Client: How does a binder grip a surface where small hydrophobic side chains lie among charged ones? My target is the phosphocarrier protein HPr from Burkholderiaceae: MATVVYFEVGAVWSQSGAYAARDALVETARRFDSDILLIANGRRGNAKDGMAISSLQVRRGTSAQVLASGPDEEAALRALLPLLQEG

My starting nanobody is: QWQLVESGGGLVQAGGSLRLSCTASGFTSPILLMGWYRQTAGNEREWVAFITIFLVTIYADSVKGRFTISRDNAKNTVYLQMNSLKPEDTAVYYCAARDSDIGSPSHWGQGTPVTVSS

A model of the two together, with the target as the first chain:
Amino acid sequence: MATVVYFEVGAVWSQSGAYAARDALVETARRFDSDILLIANGRRGNAKDGMAISSLQVRRGTSAQVLASGPDEEAALRALLPLLQEG
Amino acid sequence: QWQLVESGGGLVQAGGSLRLSCTASGFTSPILLMGWYRQTAGNEREWVAFITIFLVTIYADSVKGRFTISRDNAKNTVYLQMNSLKPEDTAVYYCAARDSDIGSPSHWGQGTPVTVSS
């Protein structure tokens, strides 16, 4: 069973902050055992893979989904959503 | 009820340093993200730096290398060490925090003015 959350990407993900935000997201995601997937712009990317996240080309206002499946899925989403939505 | 209390703002000469602090109280959930925004008159509030509960940091390009964010999880306090200050850093600095409730908005402090004179 997986938990899905729909959200809009925050301003921290602007062009000037996007690499730092991606790196912070990846580092945070890697602390959890769950599989975590970010879905945006018709693509999906493993949240523990920085290249995959970059390929989504998210920016402020992008409609996106995050999906987590695993033993700590709820904790993972609670930790990641602030980073995705901040700004 | 959430309360964010900022301190450390003031007047400083260019090249100087200031340390801002902000303590959160009244929360019922873990504070997953703490950080700072700043705002000048007539402009949008812009993010400055954030730190996660796991101490992962994010800095705006304009402050990277000059500002350092840190947090004390036991005290629910976030700090912003601002070095090599420039007149362009003059703004009202706002503490911000986001708890673990999905859909919850960021909580804001009242702001602490920082003025950097040349």
């Amino acid at each position: 069973m997986a938990t899905v959350v729909y959200f809009e990407v925050g301003a921290v993900w602007s062009q000037s902050g996007a690499y730092a935000a991606r790196d912070a997201l990846v580092e945070t995601a890697r602390r959890f055992d769950s599989d975590i997937l970010l879905i945006a712009n018709g693509r999906r990317g493993n949240a523990k893979d920085g290249m995959a996240i970059s390929s989504l080309q998210v920016r402020r206002g992008t409609s996106a989904q995050v999906l987590a499946s695993g033993p700590d899925e709820e904790a993972a989403l609670r930790a990641l959503l602030p980073l995705l939505q901040e700004g | 009820q959430w309360q964010l209390v900022e301190s450390g703002g003031g007047l400083v000469q260019a090249g100087g340093s200031l340390r801002l602090s902000c303590t959160a109280s009244g929360f019922t959930s873990p504070i997953l993200l703490m950080g700072w925004y700043r705002q000048t008159a007539g402009n949008e509030r812009e993010w400055v730096a954030f730190i996660t509960i796991f101490l992962v940091t994010i800095y705006a390009d304009s402050v990277k290398g000059r500002f350092t964010i840190s947090r004390d999880n036991a005290k629910n306090t976030v700090y912003l060490q601002m070095n090599s200050l420039k007149p362009e850093d003059t703004a009202v600095y706002y503490c911000a925090a986001r708890d673990s409730d999905i859909g919850s908005p960021s909580h804001w402090g009242q702001g602490t003015p920082v003025t950097v004179s040349s």

Consultant: It has to cover the greasy patches while giving nearby charges suitable partners. Every structure here, and every verdict on binding, comes from computation rather than measurement. Residues are numbered sequentially along each chain, not by an antibody scheme, and each candidate is made from and compared with the best design so far, the reference.

Client: Does F54A make the nanobody a weaker binder?

Consultant: Yes, it is predicted to be far weaker, with no reliable bound arrangement. Phe54 in CDR2 lies against the target's Thr28, Arg31 and Phe32, a patch that alanine is probably too short to cover.

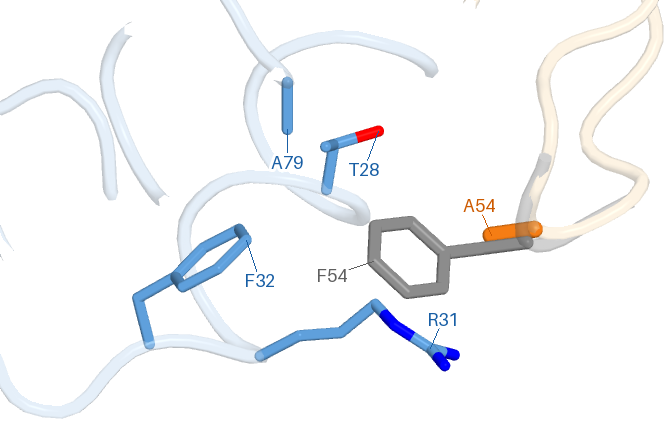
F54A near target Thr28, Arg31 and Phe32, with the old side chain gray, the new one orange and target residues blue. The close-ups each come from a single predicted structure, whose polar contacts are dashed; the discussion ignores those that don't recur across predictions.

Client: With S106T, is binding tightened or loosened?

Consultant: Seemingly neither, in the model. Threonine keeps a hydroxyl at this CDR3 position and still hydrogen-bonds to target Glu86. The starting design remains the reference.

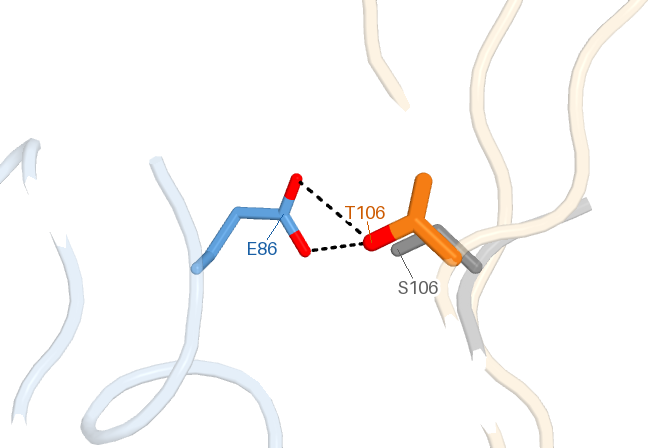
S106T beside target Glu86.

Client: Summarise the binding consequence of R98M+D101Y.

Consultant: Greatly reduced predicted binding, and no convincing complex. In CDR3, Arg98 forms a salt bridge with target Glu86, while Asp101 only grazes target Arg78. Losing the bridge is a plausible cause, but the mutations are not separated.

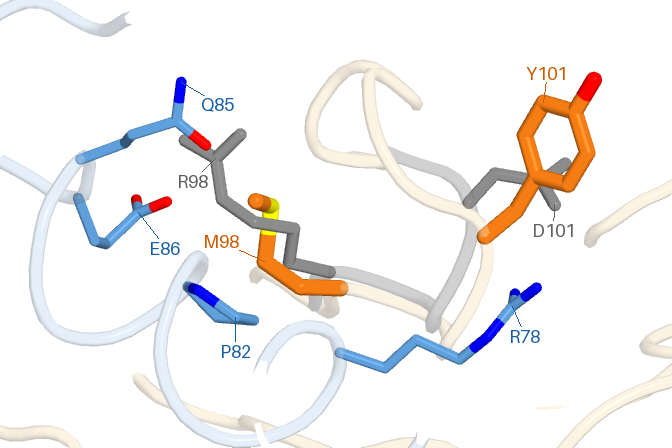
R98M+D101Y with target Arg78, Pro82 and Glu86.

Client: Say we engineer in L33Y+R98S. Gain, loss or no real change?

Consultant: A large predicted loss, leaving the binder's placement uncertain. Leu33 in CDR1 and Arg98 both meet target Pro82 and Glu86. Serine cannot supply the positive charge, and tyrosine may crowd the site.

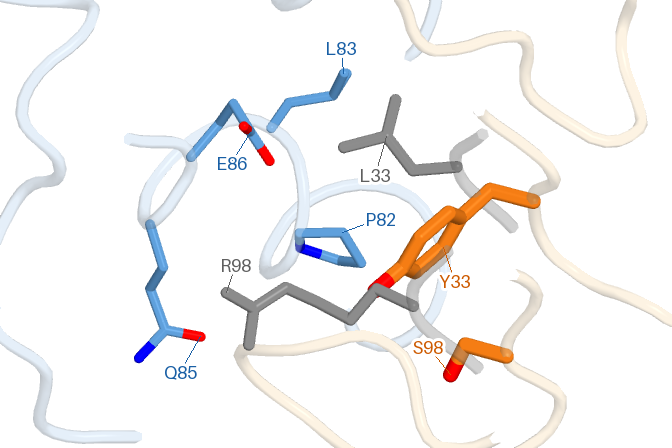
L33Y+R98S around target Pro82 and Glu86.

Client: Describe the change in predicted affinity from L32Q.

Consultant: It rises sharply, and this becomes the reference. Gln32 in CDR1 keeps leucine's contacts with target Arg78 and Pro82 and adds Ala79, while binder Asp101 gains a salt bridge to Arg78. A polar amide may suit this charged edge better than leucine does.

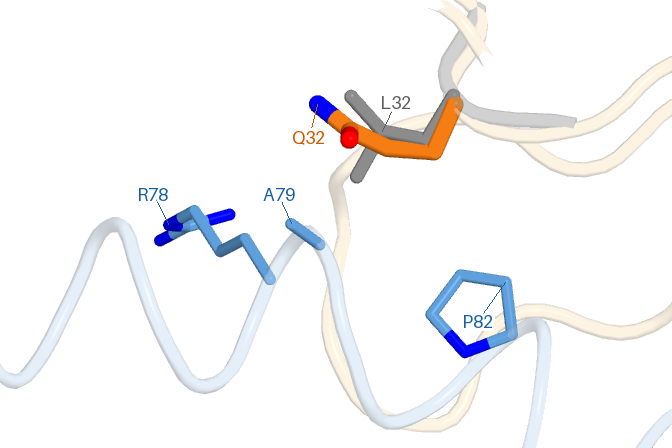
L32Q beside target Arg78, Ala79 and Pro82.

Client: Does F54S+I58N weaken binding?

Consultant: Yes, severely by prediction, and no dependable complex emerges. In CDR2, Phe54 covers the patch around target Phe32, and Ile58 covers target Val12, Ala20 and Ala24. Polar replacements presumably fit such surfaces poorly.

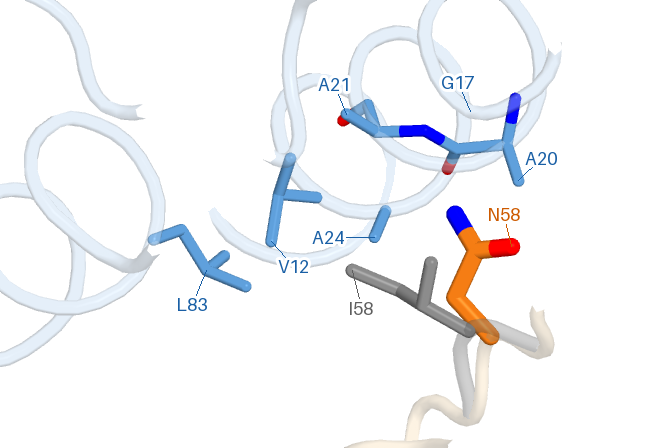
I58N, laid onto the earlier design's pose, near target Val12, Ala20 and Ala24.

Client: Does Q32L+I102L tighten or loosen the grip?

Consultant: It loosens it, by the look of the model. Returning to Leu32 gives up target Ala79. In CDR3, Ile102 touches target Val5, Arg78 and Leu81, whereas Leu102 here retains only Arg78. This pair alone cannot tell us which loss matters.

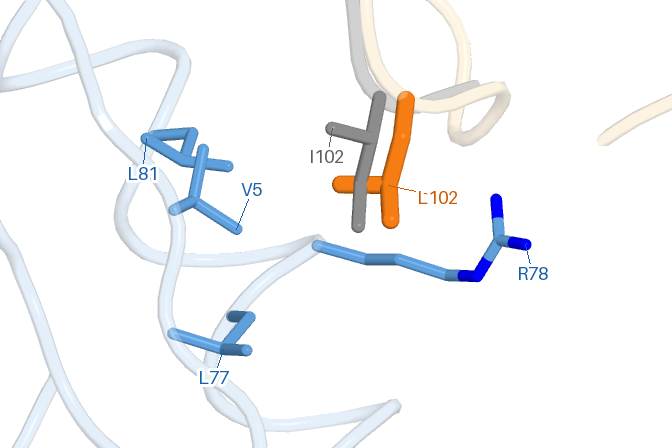
I102L among target Val5, Leu77, Arg78 and Leu81.

Client: Sum up what I58V does to binding.

Consultant: Reduced binding is expected. Valine still reaches target Ala20 but loses Val12 and Ala24, suggesting that this position needs the longer side chain. Binder Asp101 and Ile102 also lose their hold on target Arg78.

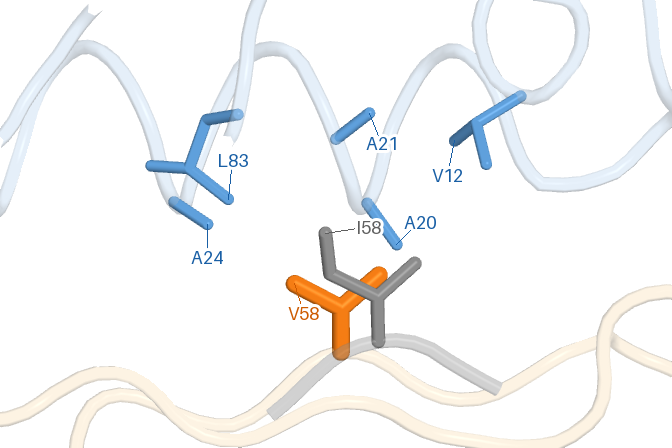
I58V facing target Val12, Ala20 and Ala24.

Client: Suppose we introduce Q32F+S100Y. Gain, loss or neither?

Consultant: A computed loss. The binder's new Phe32 misses target Pro82. Tyr100 in CDR3 reaches that proline, but the backbone hydrogen bond from Ser100 to target Arg78 disappears, as does binder Asp101's salt bridge. A new backbone hydrogen bond between binder Gly103 and target Gln85 apparently fails to compensate.

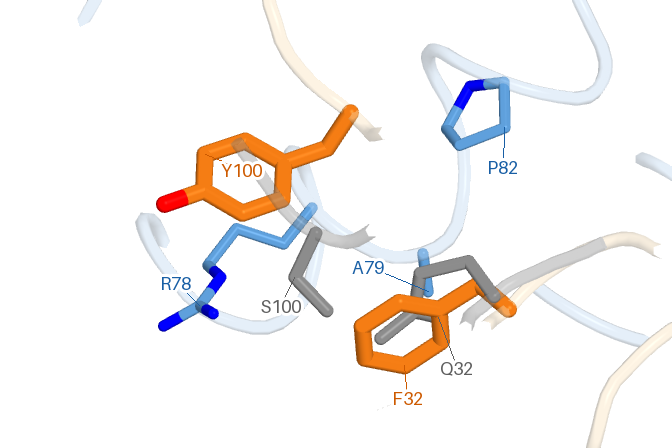
Q32F+S100Y with target Arg78, Ala79 and Pro82.

Client: How does predicted affinity respond to S100R?

Consultant: It falls. The backbone hydrogen bond to target Arg78 gives way to a positive charge close to that arginine, which probably repels it. Binder Asp101 and Ile102 lose their Arg78 contacts too.

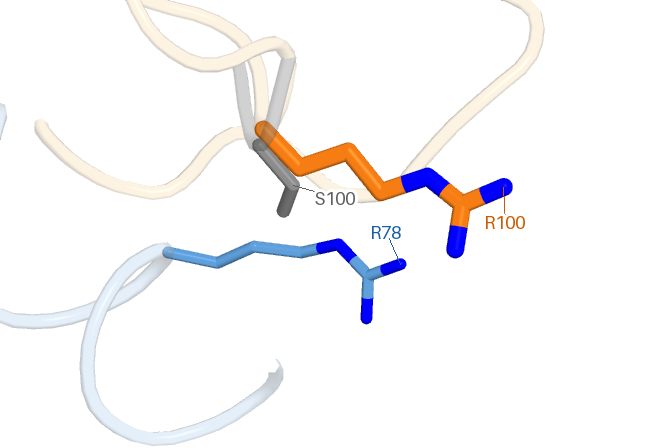
S100R beside target Arg78.

Client: Does L33G+R98K make a weaker binder?

Consultant: Yes, far weaker in the prediction, with no trustworthy docking. Glycine removes the side chain resting on target Pro82 and Glu86. Lysine keeps arginine's charge, so that charge alone seems insufficient, though either mutation could be responsible.

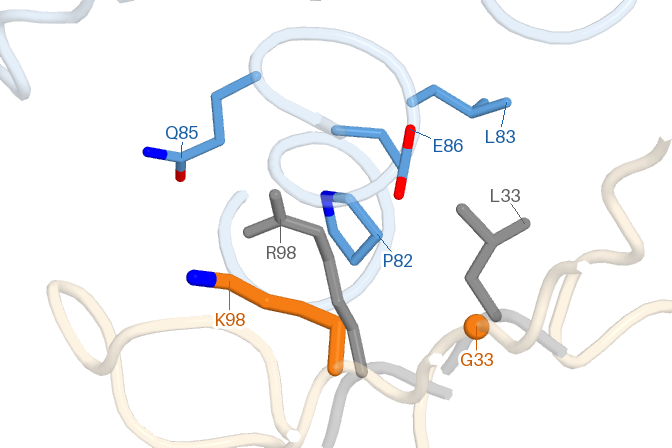
L33G+R98K near target Pro82, Gln85 and Glu86.

Client: With L33R+D99V, is binding tighter or looser?

Consultant: Much looser, according to the model, which finds no settled fit. Asp99 in CDR3 merely brushes target Pro82, whereas Leu33 sits against it. Burying a charge in leucine's place may be costly, but the aspartate could also help shape its loop.

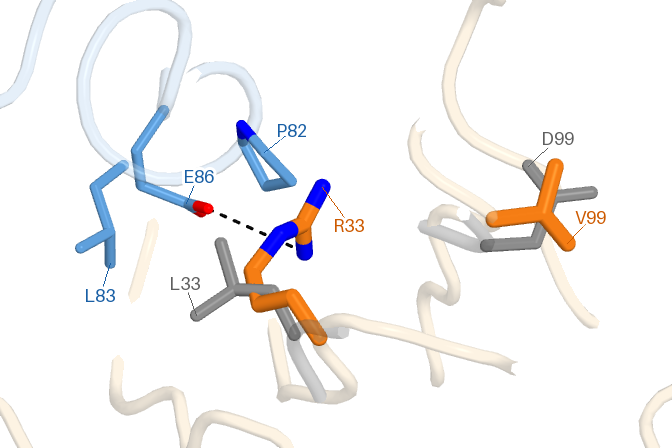
L33R+D99V near target Pro82, Leu83 and Glu86.

Client: What is the binding consequence of Q32H+F50K?

Consultant: Sharply reduced predicted binding, without a credible complex. Phe50 in CDR2 contacts target Val12 and Glu86. Lysine might pair with the glutamate, yet probably suits the valine poorly. Replacing binder Gln32 beside target Arg78 may contribute as well.

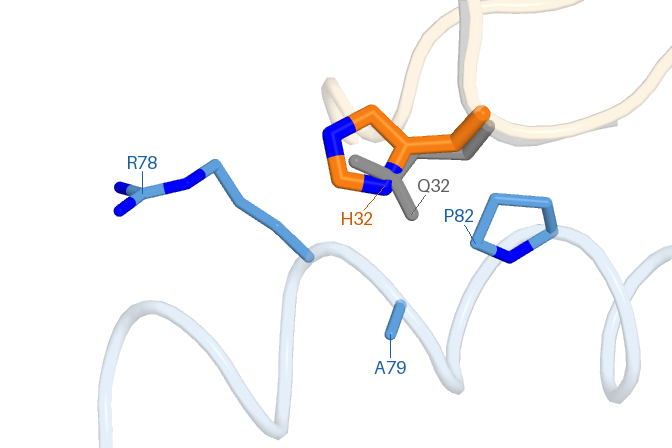
Q32H beside target Arg78, Ala79 and Pro82.

Client: Say we build in S29I+V56I. Gain, loss or no real change?

Consultant: No real change is predicted, so neither mutation is kept. Position 29 in CDR1 has no lasting target contact either way. Ile56 in CDR2 adds target Thr28 to valine's Ala24 and Glu27, while binder Asp101 loses its salt bridge.

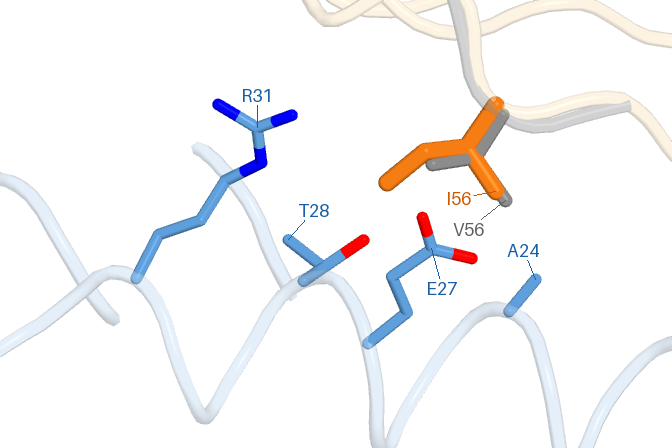
V56I with target Ala24, Glu27 and Thr28.

Client: Describe how predicted affinity changes with L33F+F54D.

Consultant: It falls steeply, and the binder has no clear placement. Aspartate puts a charge where the ring of Phe54 covers target Thr28, Arg31 and Phe32, and binder Phe33 may be too bulky beside target Pro82. Their shares of the damage are unknown.

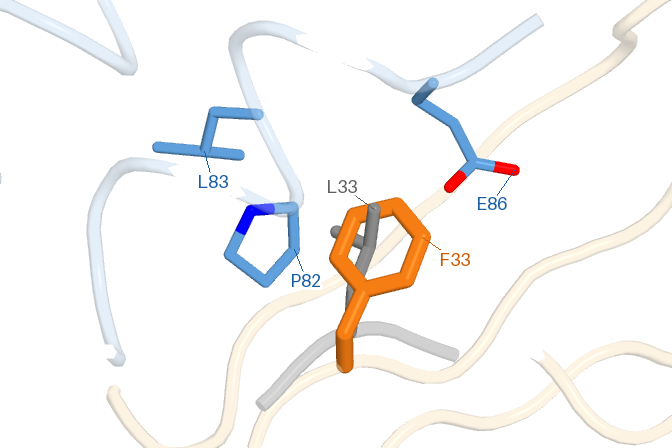
L33F near target Pro82, Leu83 and Glu86.

Client: Is the nanobody a weaker binder with L33I+I58T?

Consultant: Yes, much weaker, as modelled. Ile33 retains target Pro82 and Glu86, but Thr58 loses target Val12. Binder Phe50 also leaves Val12 for target Ala24 and Leu83, and the polar bonds to target Arg78 disappear. A shorter, more polar residue at 58 is a reasonable suspect, though not an isolated one.

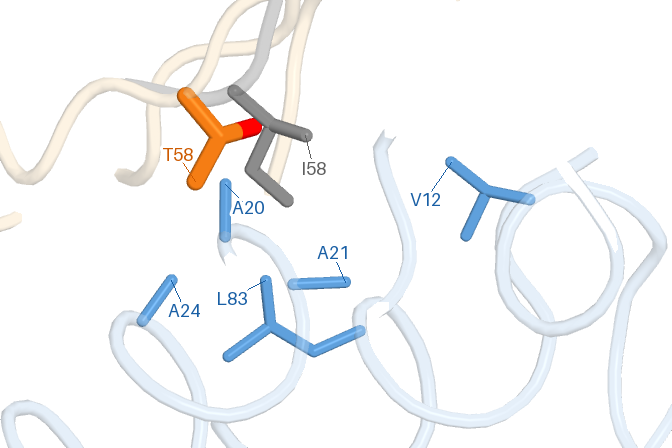
I58T facing target Val12, Ala20 and Ala24.

Client: With I102L alone, is binding tightened or loosened?

Consultant: Apparently neither, by prediction, and the reference stands. Leucine keeps target Arg78 and Leu81 and trades Val5 for Leu77. This points to Q32L as the likelier problem in Q32L+I102L. Binder Asp101's salt bridge is lost here too, so it seems dispensable.

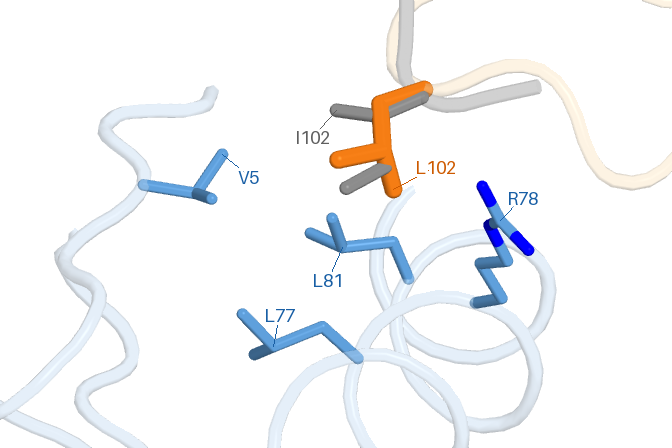
I102L with target Val5, Leu77, Arg78 and Leu81.

Client: Summarise the effect of V56I+S106T on binding.

Consultant: Enhanced predicted binding, and both mutations join Gln32 in the reference. Ile56 again reaches target Thr28, and Thr106 preserves the hydrogen bond to target Glu86. Each appears in an earlier neutral candidate, and the contacts do not explain why they do better together.

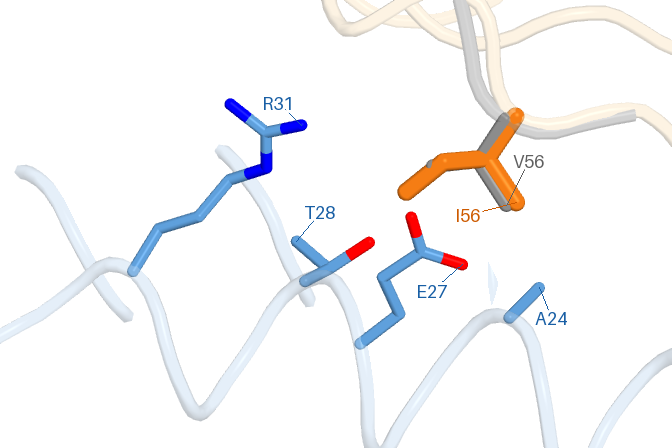
V56I beside target Ala24, Glu27, Thr28 and Arg31.

Client: Say we engineer in F50L+I58L. Gain, loss or no real change?

Consultant: A predicted gain, and both are kept. Leu50 maintains the contacts with target Val12 and Glu86. Leu58 gives up target Val12 but adds Ala21 and Leu83 to Ala20 and Ala24, perhaps fitting better between the helices. In the framework, Glu44 gains a salt bridge to target Arg60, and Trp47 leaves target Gly17. Neither mutation can take sole credit.

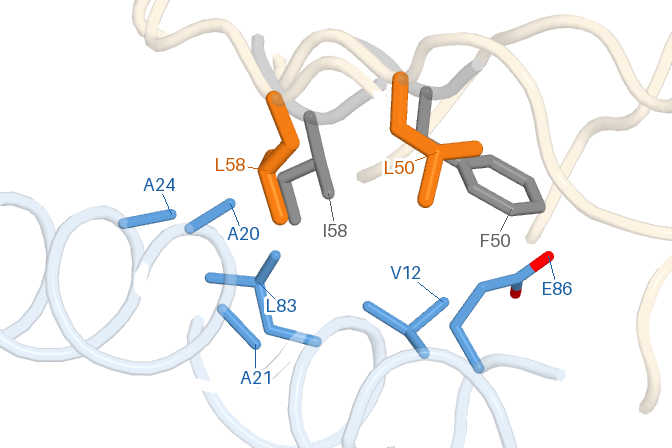
F50L+I58L among target Val12, Ala20, Ala21, Ala24, Leu83 and Glu86.

Client: Which design comes out best overall?

Consultant: The one carrying L32Q+F50L+V56I+I58L+S106T, with a confidently modelled interface and far better predicted binding than the start: QWQLVESGGGLVQAGGSLRLSCTASGFTSPIQLMGWYRQTAGNEREWVALITIFLITLYADSVKGRFTISRDNAKNTVYLQMNSLKPEDTAVYYCAARDSDIGSPTHWGQGTPVTVSS

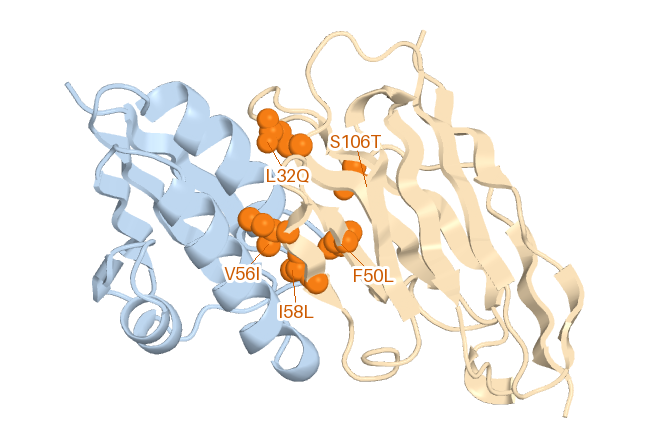
The final complex, with the target pale blue, the binder pale orange and side chains that differ from the start as orange spheres.

Client: So what does this target want from a binder?

Consultant: The predictions favor a hydrophobic CDR2: Phe54 over target Thr28, Arg31 and Phe32, Ile56 alongside, and leucines at 50 and 58 covering target Val12, Leu83 and the helix alanines. They favor surrounding target Glu86 with the binder's positive Arg98 and the hydroxyls of Tyr37 and Thr106, while Leu33 rests on target Pro82. Near target Arg78, they prefer the binder's polar Gln32 and small Ser100.

They disfavor shrinking binder positions 54 or 58 and placing a positive charge at 100. Every candidate that puts a polar residue at 50, 54 or 58, or replaces Leu33 or Arg98, also fares far worse. Those mutations always come paired with another, so the individual blame is uncertain, but they look best avoided.